Nanobody edits against a Colwellia DUF5335 family protein

The target is a DUF5335 family protein from an unclassified Colwellia, possibly a single domain of it.

Target sequence: MTKYEIEPFNWQYLLNQLSIELENKTIHVEIIGESIGDLFKARDMTLIELIYDNKKDTVKIVCDHLVHLIKSPLTISFQQDQGVMNAIEILDDNVKKNVVKFKDPFLVPRP

Starting nanobody, numbered sequentially along the chain: QVQLVESGGGLVQPRGSLRLSCAASGFTSRILRMSWYRQAPGKEREMVSTIDNRNGKTNYSDSVKGRFTISRDNAKNTVYLHMNSLKPEDTAVYYCNALSFLGSPWGQGTQVTVSS

Every structure and outcome here is a computed prediction, not a measurement.

Assume S100T is introduced in the binder's CDR3. Is binding predicted to drop? No, it is predicted to rise. Ser100 only grazes target Tyr4 and Leu14, whereas Thr100 hydrogen-bonds to Tyr4 through its backbone. Binder Arg33 also gains a hydrogen bond to target Asn10, and binder Met47 and Thr50 meet target Phe9. The branched threonine may steady the loop. This design becomes the current lead.

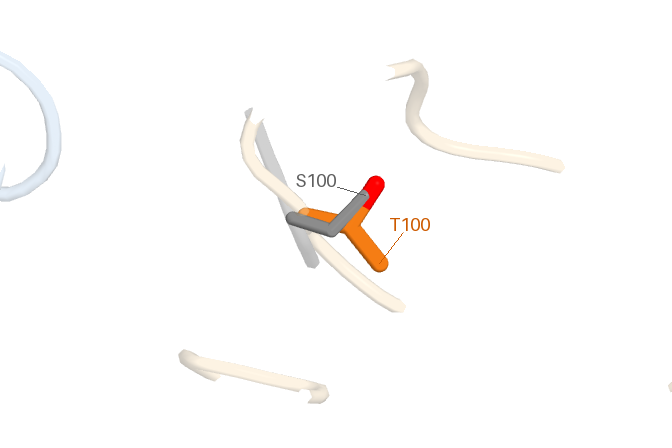
S100T, with the old side chain gray and the new one orange; target residues, blue in these close-ups, are too distant to appear. Throughout, dashed lines are the polar contacts of just the one model drawn; a bond that most other predictions lack is treated as absent in the text.

Would R30L in CDR1 with L99D in CDR3 bind more weakly than the current lead, or more strongly? Far more weakly, the prediction says, with no reliable pose. The edits remove Arg30's salt bridge to target Glu21 and put a charge where Leu99 lies against target Asn10 and Leu14. Burying a carboxylate is usually costly, though either edit could be responsible.

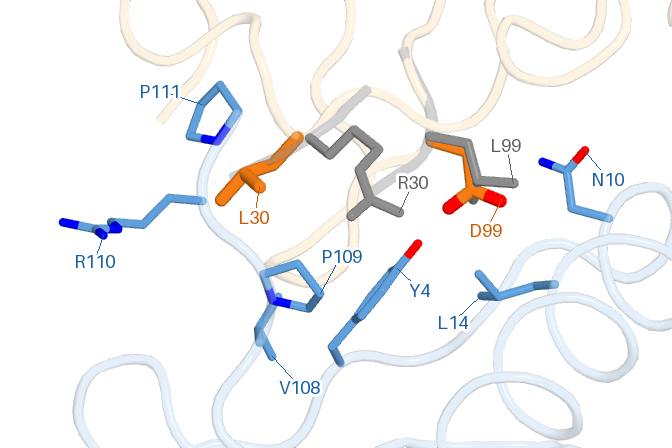
R30L and L99D overlaid on the earlier pose, with target Asn10, Leu14 and Pro109.

Are D52W in CDR2 and S104D in CDR3 a help, a hindrance or neither? A large predicted hindrance. In the current lead, Asp52 touches target Tyr13 and Ser104 touches target Tyr4. The variant cannot be placed with confidence, so no new contacts explain the loss.

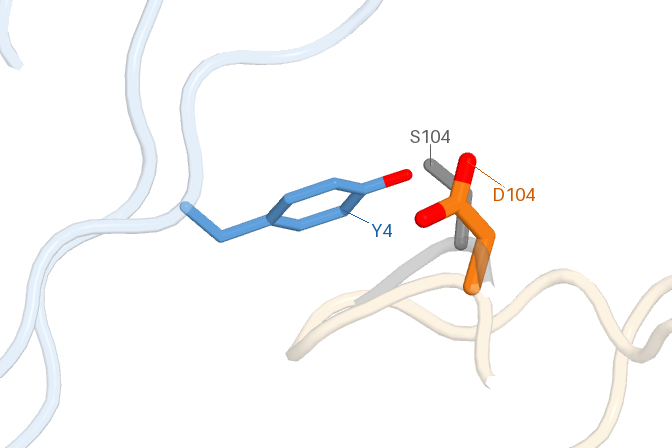
S104D beside target Tyr4.

What is the verdict on L102I in CDR3? Neutral, with predicted binding about unchanged. Isoleucine keeps leucine's backbone hydrogen bond to target Gln80 and its packing with Gln80 and Val108, losing only Gly83. These similar side chains seem interchangeable here, and the current lead stays.

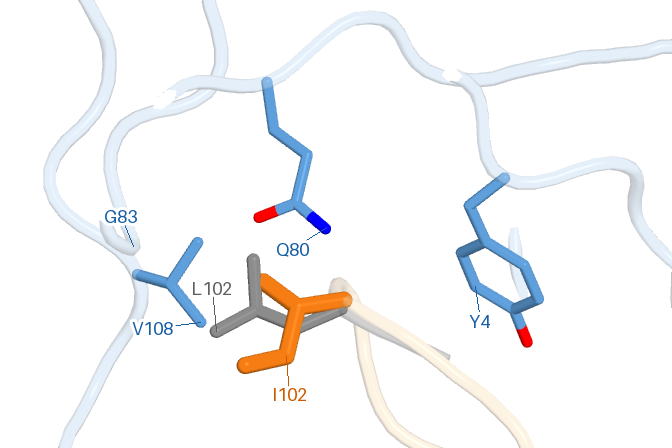
L102I with target Tyr4, Gln80, Gly83 and Val108.

How do F101W and L102Y, both in CDR3, affect affinity? Predicted affinity decreases. Phe101 sits in a largely hydrophobic target patch including Leu14, Leu18, Met85, Phe106 and Val108. Tryptophan adds Phe78 there but loses Glu21 and Pro109, while Tyr102 adds a hydrogen bond to the target's Val108 backbone. Binder Arg30 loses its salt bridge, so the larger rings may be shifting the fit elsewhere.

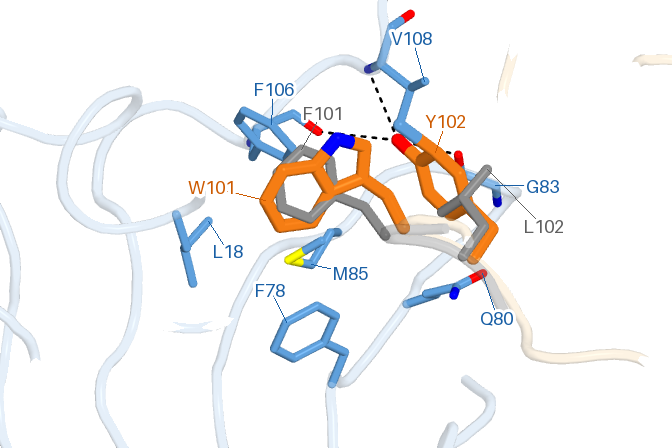
F101W and L102Y with target Leu18, Phe78, Gln80, Met85 and Val108.

Does F101W with S104D rate as positive, negative or null? Negative, by prediction. Trp101 makes the same trade, while Asp104 still touches target Tyr4 but brings its negative charge near target Glu7. Binder Arg54 replaces Arg30 in the salt bridge to target Glu21, and binder Thr100 loses its backbone hydrogen bond. The charge may cost something when it has no hydrogen bonds to offset it.

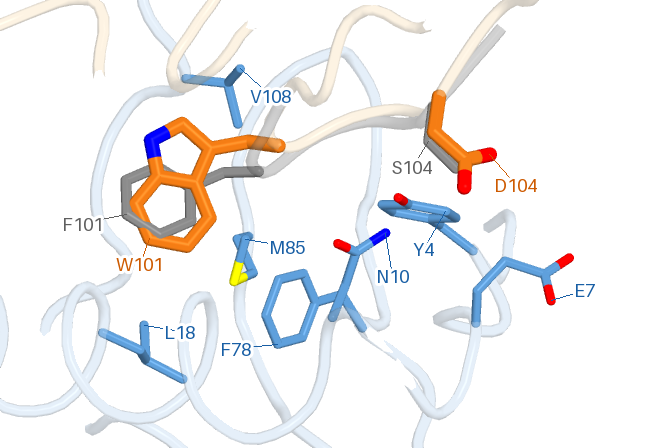
F101W and S104D with target Tyr4, Glu7, Leu18 and Phe78.

Suppose R30S, R33M, D52F and L102Y go in together. Is binding predicted to drop? Yes, sharply, and no dependable pose emerges. The edits remove the arginines that bond to target Glu21 and Asn10 and enlarge the side chains beside target Tyr13 and Val108. Their effects cannot be separated.

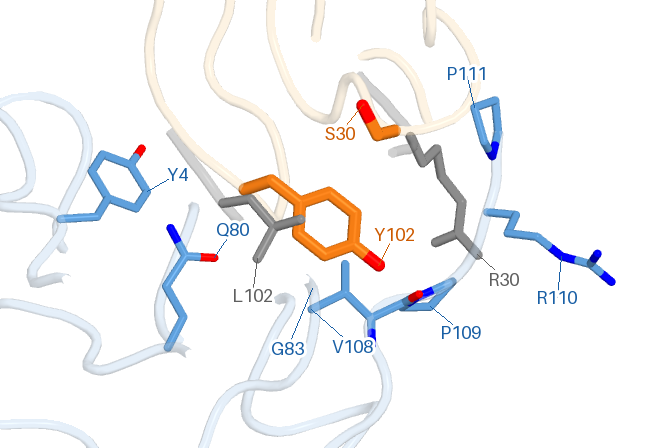
L102Y and R30S overlaid on the earlier pose, with target Gln80, Val108 and Pro109.

Would R33L, F101W, L102Y and S104D together bind more weakly or more strongly? More strongly, the prediction says. Leu33 in CDR1 gives up arginine's hydrogen bond to target Asn10 but stays against Tyr13. Trp101 reaches target Phe78 while keeping Glu21, and Tyr102 meets target Pro111 and hydrogen-bonds to the backbone of Gly83 and Val108. Asp104 remains near target Glu7 but now hydrogen-bonds to its backbone, and to Tyr4 and Asn10.

Removing Arg33 may free Asn10 for Asp104, which could explain why CDR3 edits that fare poorly in pairs succeed here. No edit is isolated, and all four pass into the current lead.

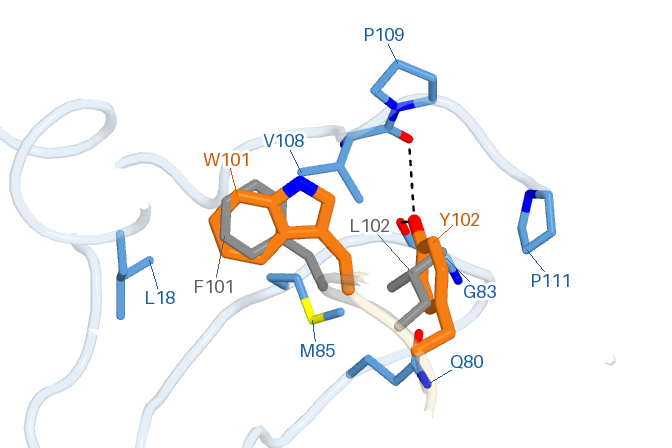
F101W and L102Y with target Leu18, Gly83, Met85, Val108 and Pro111.

Do Y102I and G103D in CDR3 help, hinder or do neither? They are predicted to hinder. Ile102 loses tyrosine's hydrogen bonds to the target backbone and its packing with Gly83 and Pro111. Asp103 makes a backbone hydrogen bond to target Tyr4, which glycine only brushes, but this apparently does not make up the loss.

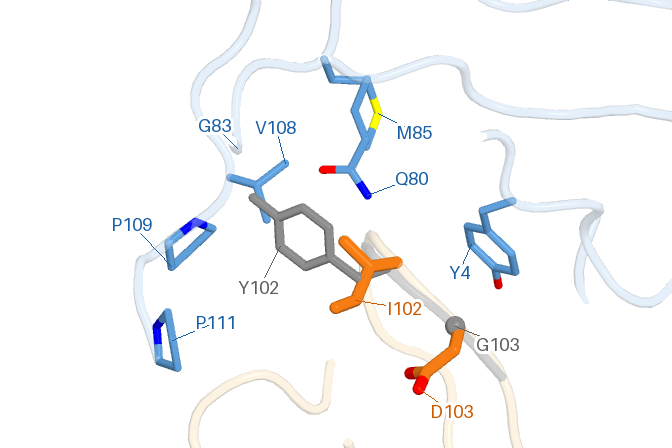
Y102I and G103D with target Tyr4, Gln80, Gly83, Val108 and Pro111.

What is the verdict on D52W alone? Neutral, with little predicted change. Trp52 lies against target Tyr13 without aspartate's hydrogen bond. Binder Leu32 gains target Gln17 and binder Leu99 gains target Ile6, while binder Trp101 loses target Leu14 and Phe78. The changes seem to cancel, and the edit is not kept.

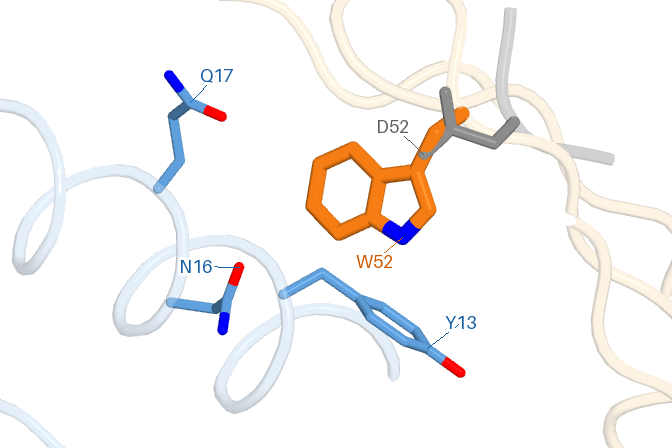
D52W with target Tyr13, Asn16 and Gln17.

What does W101M do to affinity? Predicted affinity falls steeply. Methionine keeps much of the target's hydrophobic patch but loses Glu21 and Phe106. Hydrogen bonds from binder Asp52, Asn97 and Asp104 also disappear. A broad, rigid ring may brace the interface in a way that a flexible chain cannot.

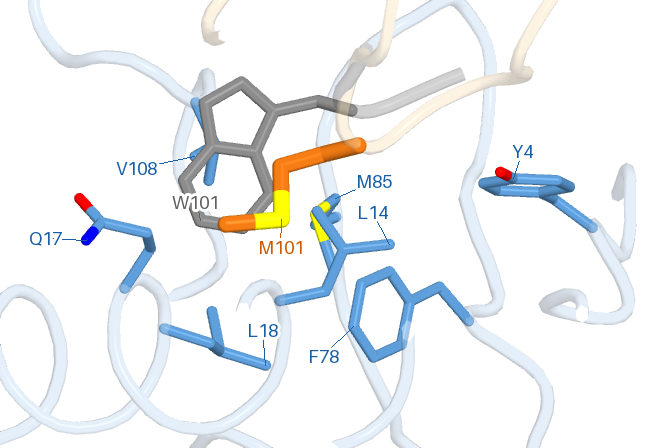
W101M with target Leu14, Leu18, Phe78, Met85 and Val108.

Is the set F27L, D52I, Y102S and D104G positive, negative or null? Strongly negative in the prediction, with no trustworthy pose. It removes the CDR1 ring against target Pro111, the hydrogen bond to target Tyr13 and the side chains through which binder Tyr102 and Asp104 grip the target. The losses probably add up.

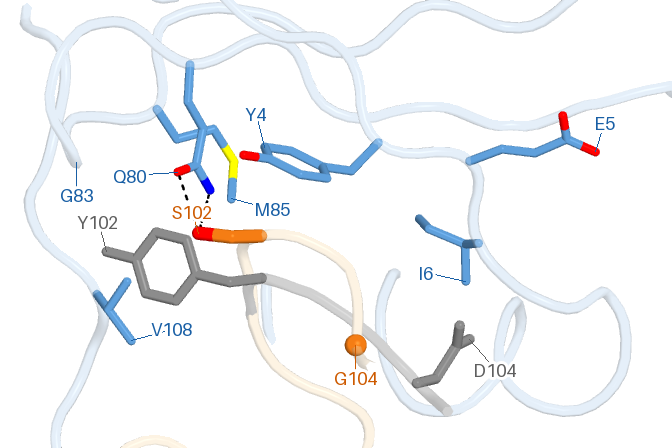
Y102S and D104G with target Tyr4, Ile6, Gln80 and Val108.

Assume Y102I is made alone. Is binding predicted to drop? Yes, by a large margin. Isoleucine touches only target Val108, losing Gln80, Gly83, Pro111 and the hydrogen bonds to the target backbone. It can stand in for leucine in the earlier design, but seems to lack the reach and hydroxyl that tyrosine supplies here.

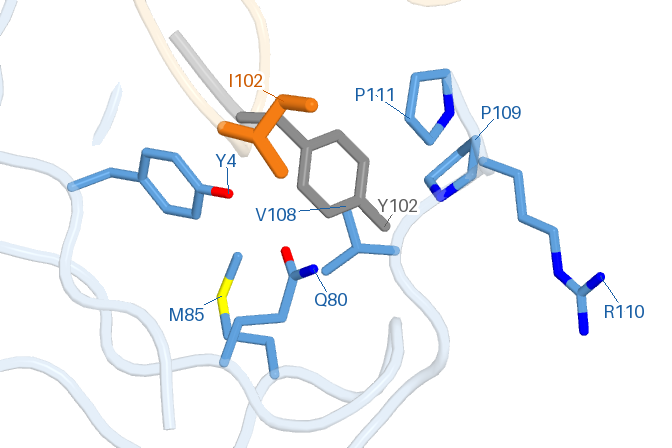
Y102I with target Gln80, Val108, Pro109 and Pro111.

Would R30S, W101F, Y102Q and D104S bind more weakly or more strongly? Much more weakly, as modelled. Ser30 keeps only Pro109 of the target's tail, and Phe101 loses target Glu21 and Phe106. Gln102 hydrogen-bonds to target Gln80 but loses tyrosine's bonds to the target backbone, and Ser104 scarcely reaches Tyr4 and Asn10. The smaller side chains probably leave the interface too sparse.

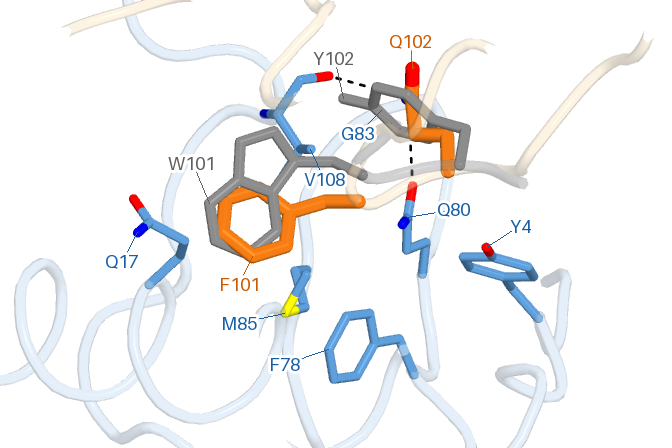
W101F and Y102Q with target Phe78, Gln80, Met85 and Val108.

Is L33F a help, a hindrance or neither? A predicted hindrance. Phenylalanine keeps target Tyr13 and adds Gln17, but binder Asp52 loses its hydrogen bond to Tyr13 and binder Trp101 slips off target Phe78. The ring may crowd this spot, although D52W causes similar losses without a penalty.

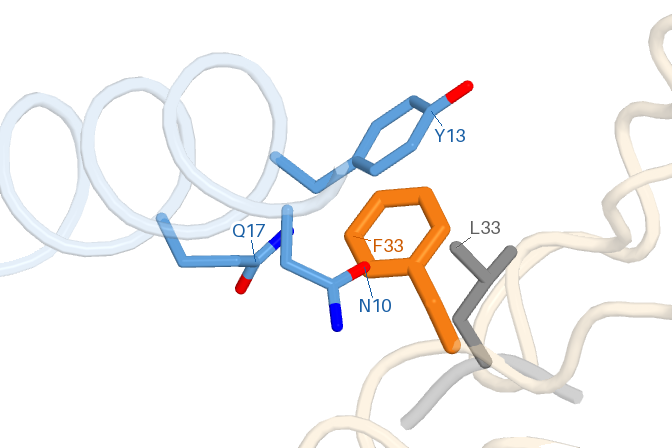
L33F with target Asn10, Tyr13 and Gln17.

What is the verdict on R30S with D52W? Favourable, as predicted binding improves. Trp52 again rests on target Tyr13. Ser30 makes no lasting contact, giving up arginine's hold on target Pro109, Arg110 and Pro111, while binder Phe27 spreads onto Pro109 and Arg110. Since D52W alone is neutral, R30S appears to make the difference alongside it, perhaps by making room for Phe27 or removing a positive charge near target Arg110. Both edits join the current lead.

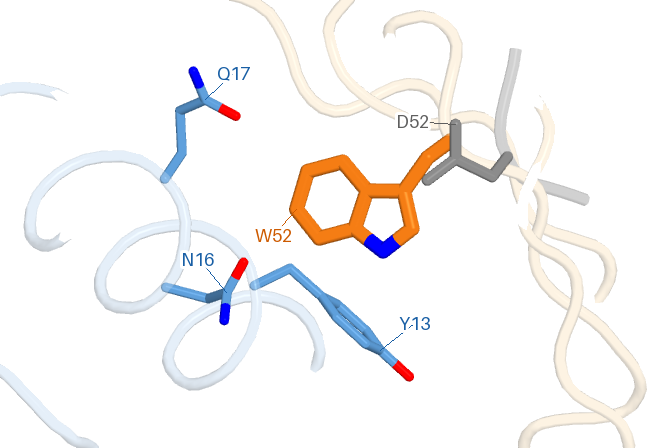
D52W with target Tyr13, Asn16 and Gln17.

How do F27L, L33F, W101F and Y102L affect affinity? Predicted affinity drops greatly, and the pose becomes uncertain. The edits shrink the binder's side chains on the target's tail and hydrophobic patch while enlarging one beside target Tyr13. The result agrees with earlier losses at binder positions 33, 101 and 102 but singles out none.

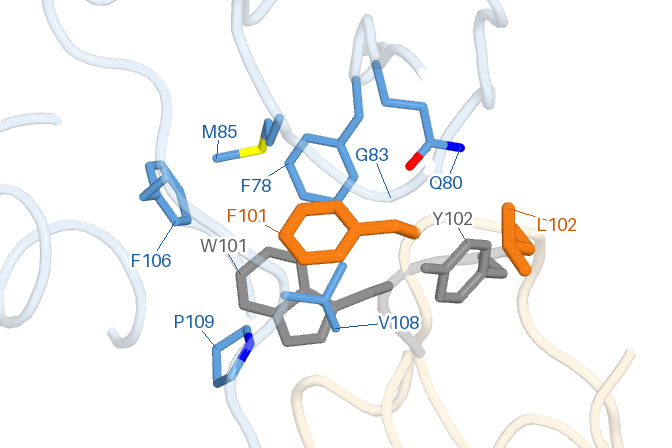
W101F and Y102L with target Phe78, Met85, Phe106, Val108 and Pro109.

Does L99D with Y102W rate as positive, negative or null? Strongly negative, by prediction, with no credible pose. Leu99 nestles among target Ile6, Asn10, Tyr13 and Leu14, probably a poor home for a charge. Tryptophan also removes the hydroxyl of Tyr102, which now hydrogen-bonds to the target's Pro109 backbone. Either edit could matter.

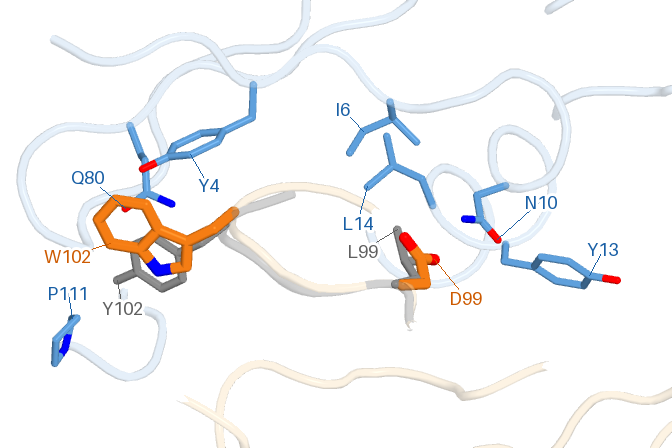
Y102W and L99D overlaid on the earlier pose, with target Ile6, Tyr13, Leu14 and Pro111.

Suppose S29G, W52F, W101F and D104S are introduced. Is binding predicted to drop? Yes, heavily, and the binder finds no clear placement. Ser29 in CDR1 only skims target Pro109. The smaller rings against target Tyr13 and the hydrophobic patch, and the loss of the carboxylate that bonds to target Glu7 and Asn10, are likelier causes.

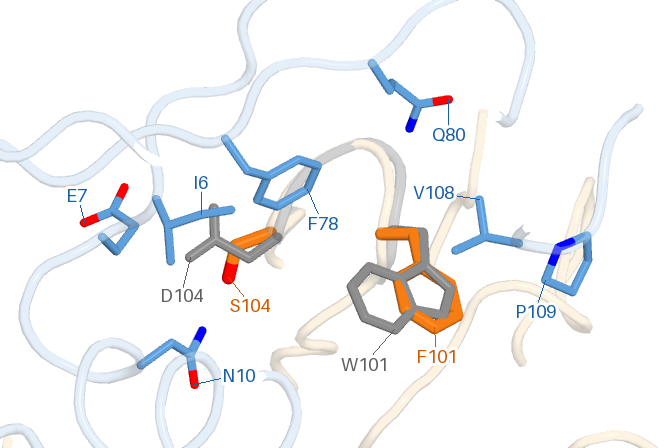
W101F and D104S overlaid on the earlier pose, with target Glu7, Asn10, Phe78 and Val108.

The best design overall carries R30S, R33L, D52W, S100T, F101W, L102Y and S104D. It has a confidently modelled interface and is predicted to bind far better than the start.

Final sequence: QVQLVESGGGLVQPRGSLRLSCAASGFTSSILLMSWYRQAPGKEREMVSTIWNRNGKTNYSDSVKGRFTISRDNAKNTVYLHMNSLKPEDTAVYYCNALTWYGDPWGQGTQVTVSS

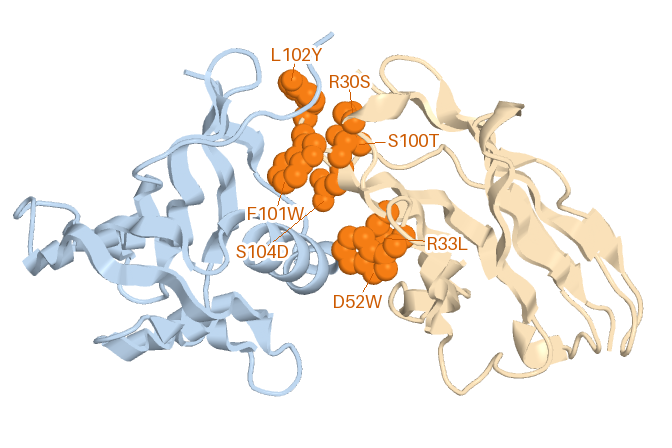
The final complex, with the target pale blue, the binder pale orange and the side chains that differ from the start as orange spheres.

The predictions favour a binder anchored by CDR3. They prefer tryptophan at 101 against target Leu18, Met85, Phe106 and Val108, and tyrosine at 102, whose hydroxyl can reach the backbone of the target's tail. They also favour threonine at 100, keep a hydrophobic Leu99 against target Tyr13 and Leu14, and accept Asp104 when it can hydrogen-bond to target Asn10 and the Glu7 backbone.

Around this core, the favoured design covers target Tyr13 with binder Leu33 and Trp52, and pairs a small Ser30 with an aromatic Phe27 on target Pro109 to Pro111. The predictions argue against methionine at 101, isoleucine in place of Tyr102, phenylalanine at 33 and, less directly, a charge at 99. Several favoured residues also appear in losing combinations, so each needs judging alongside the rest of the design.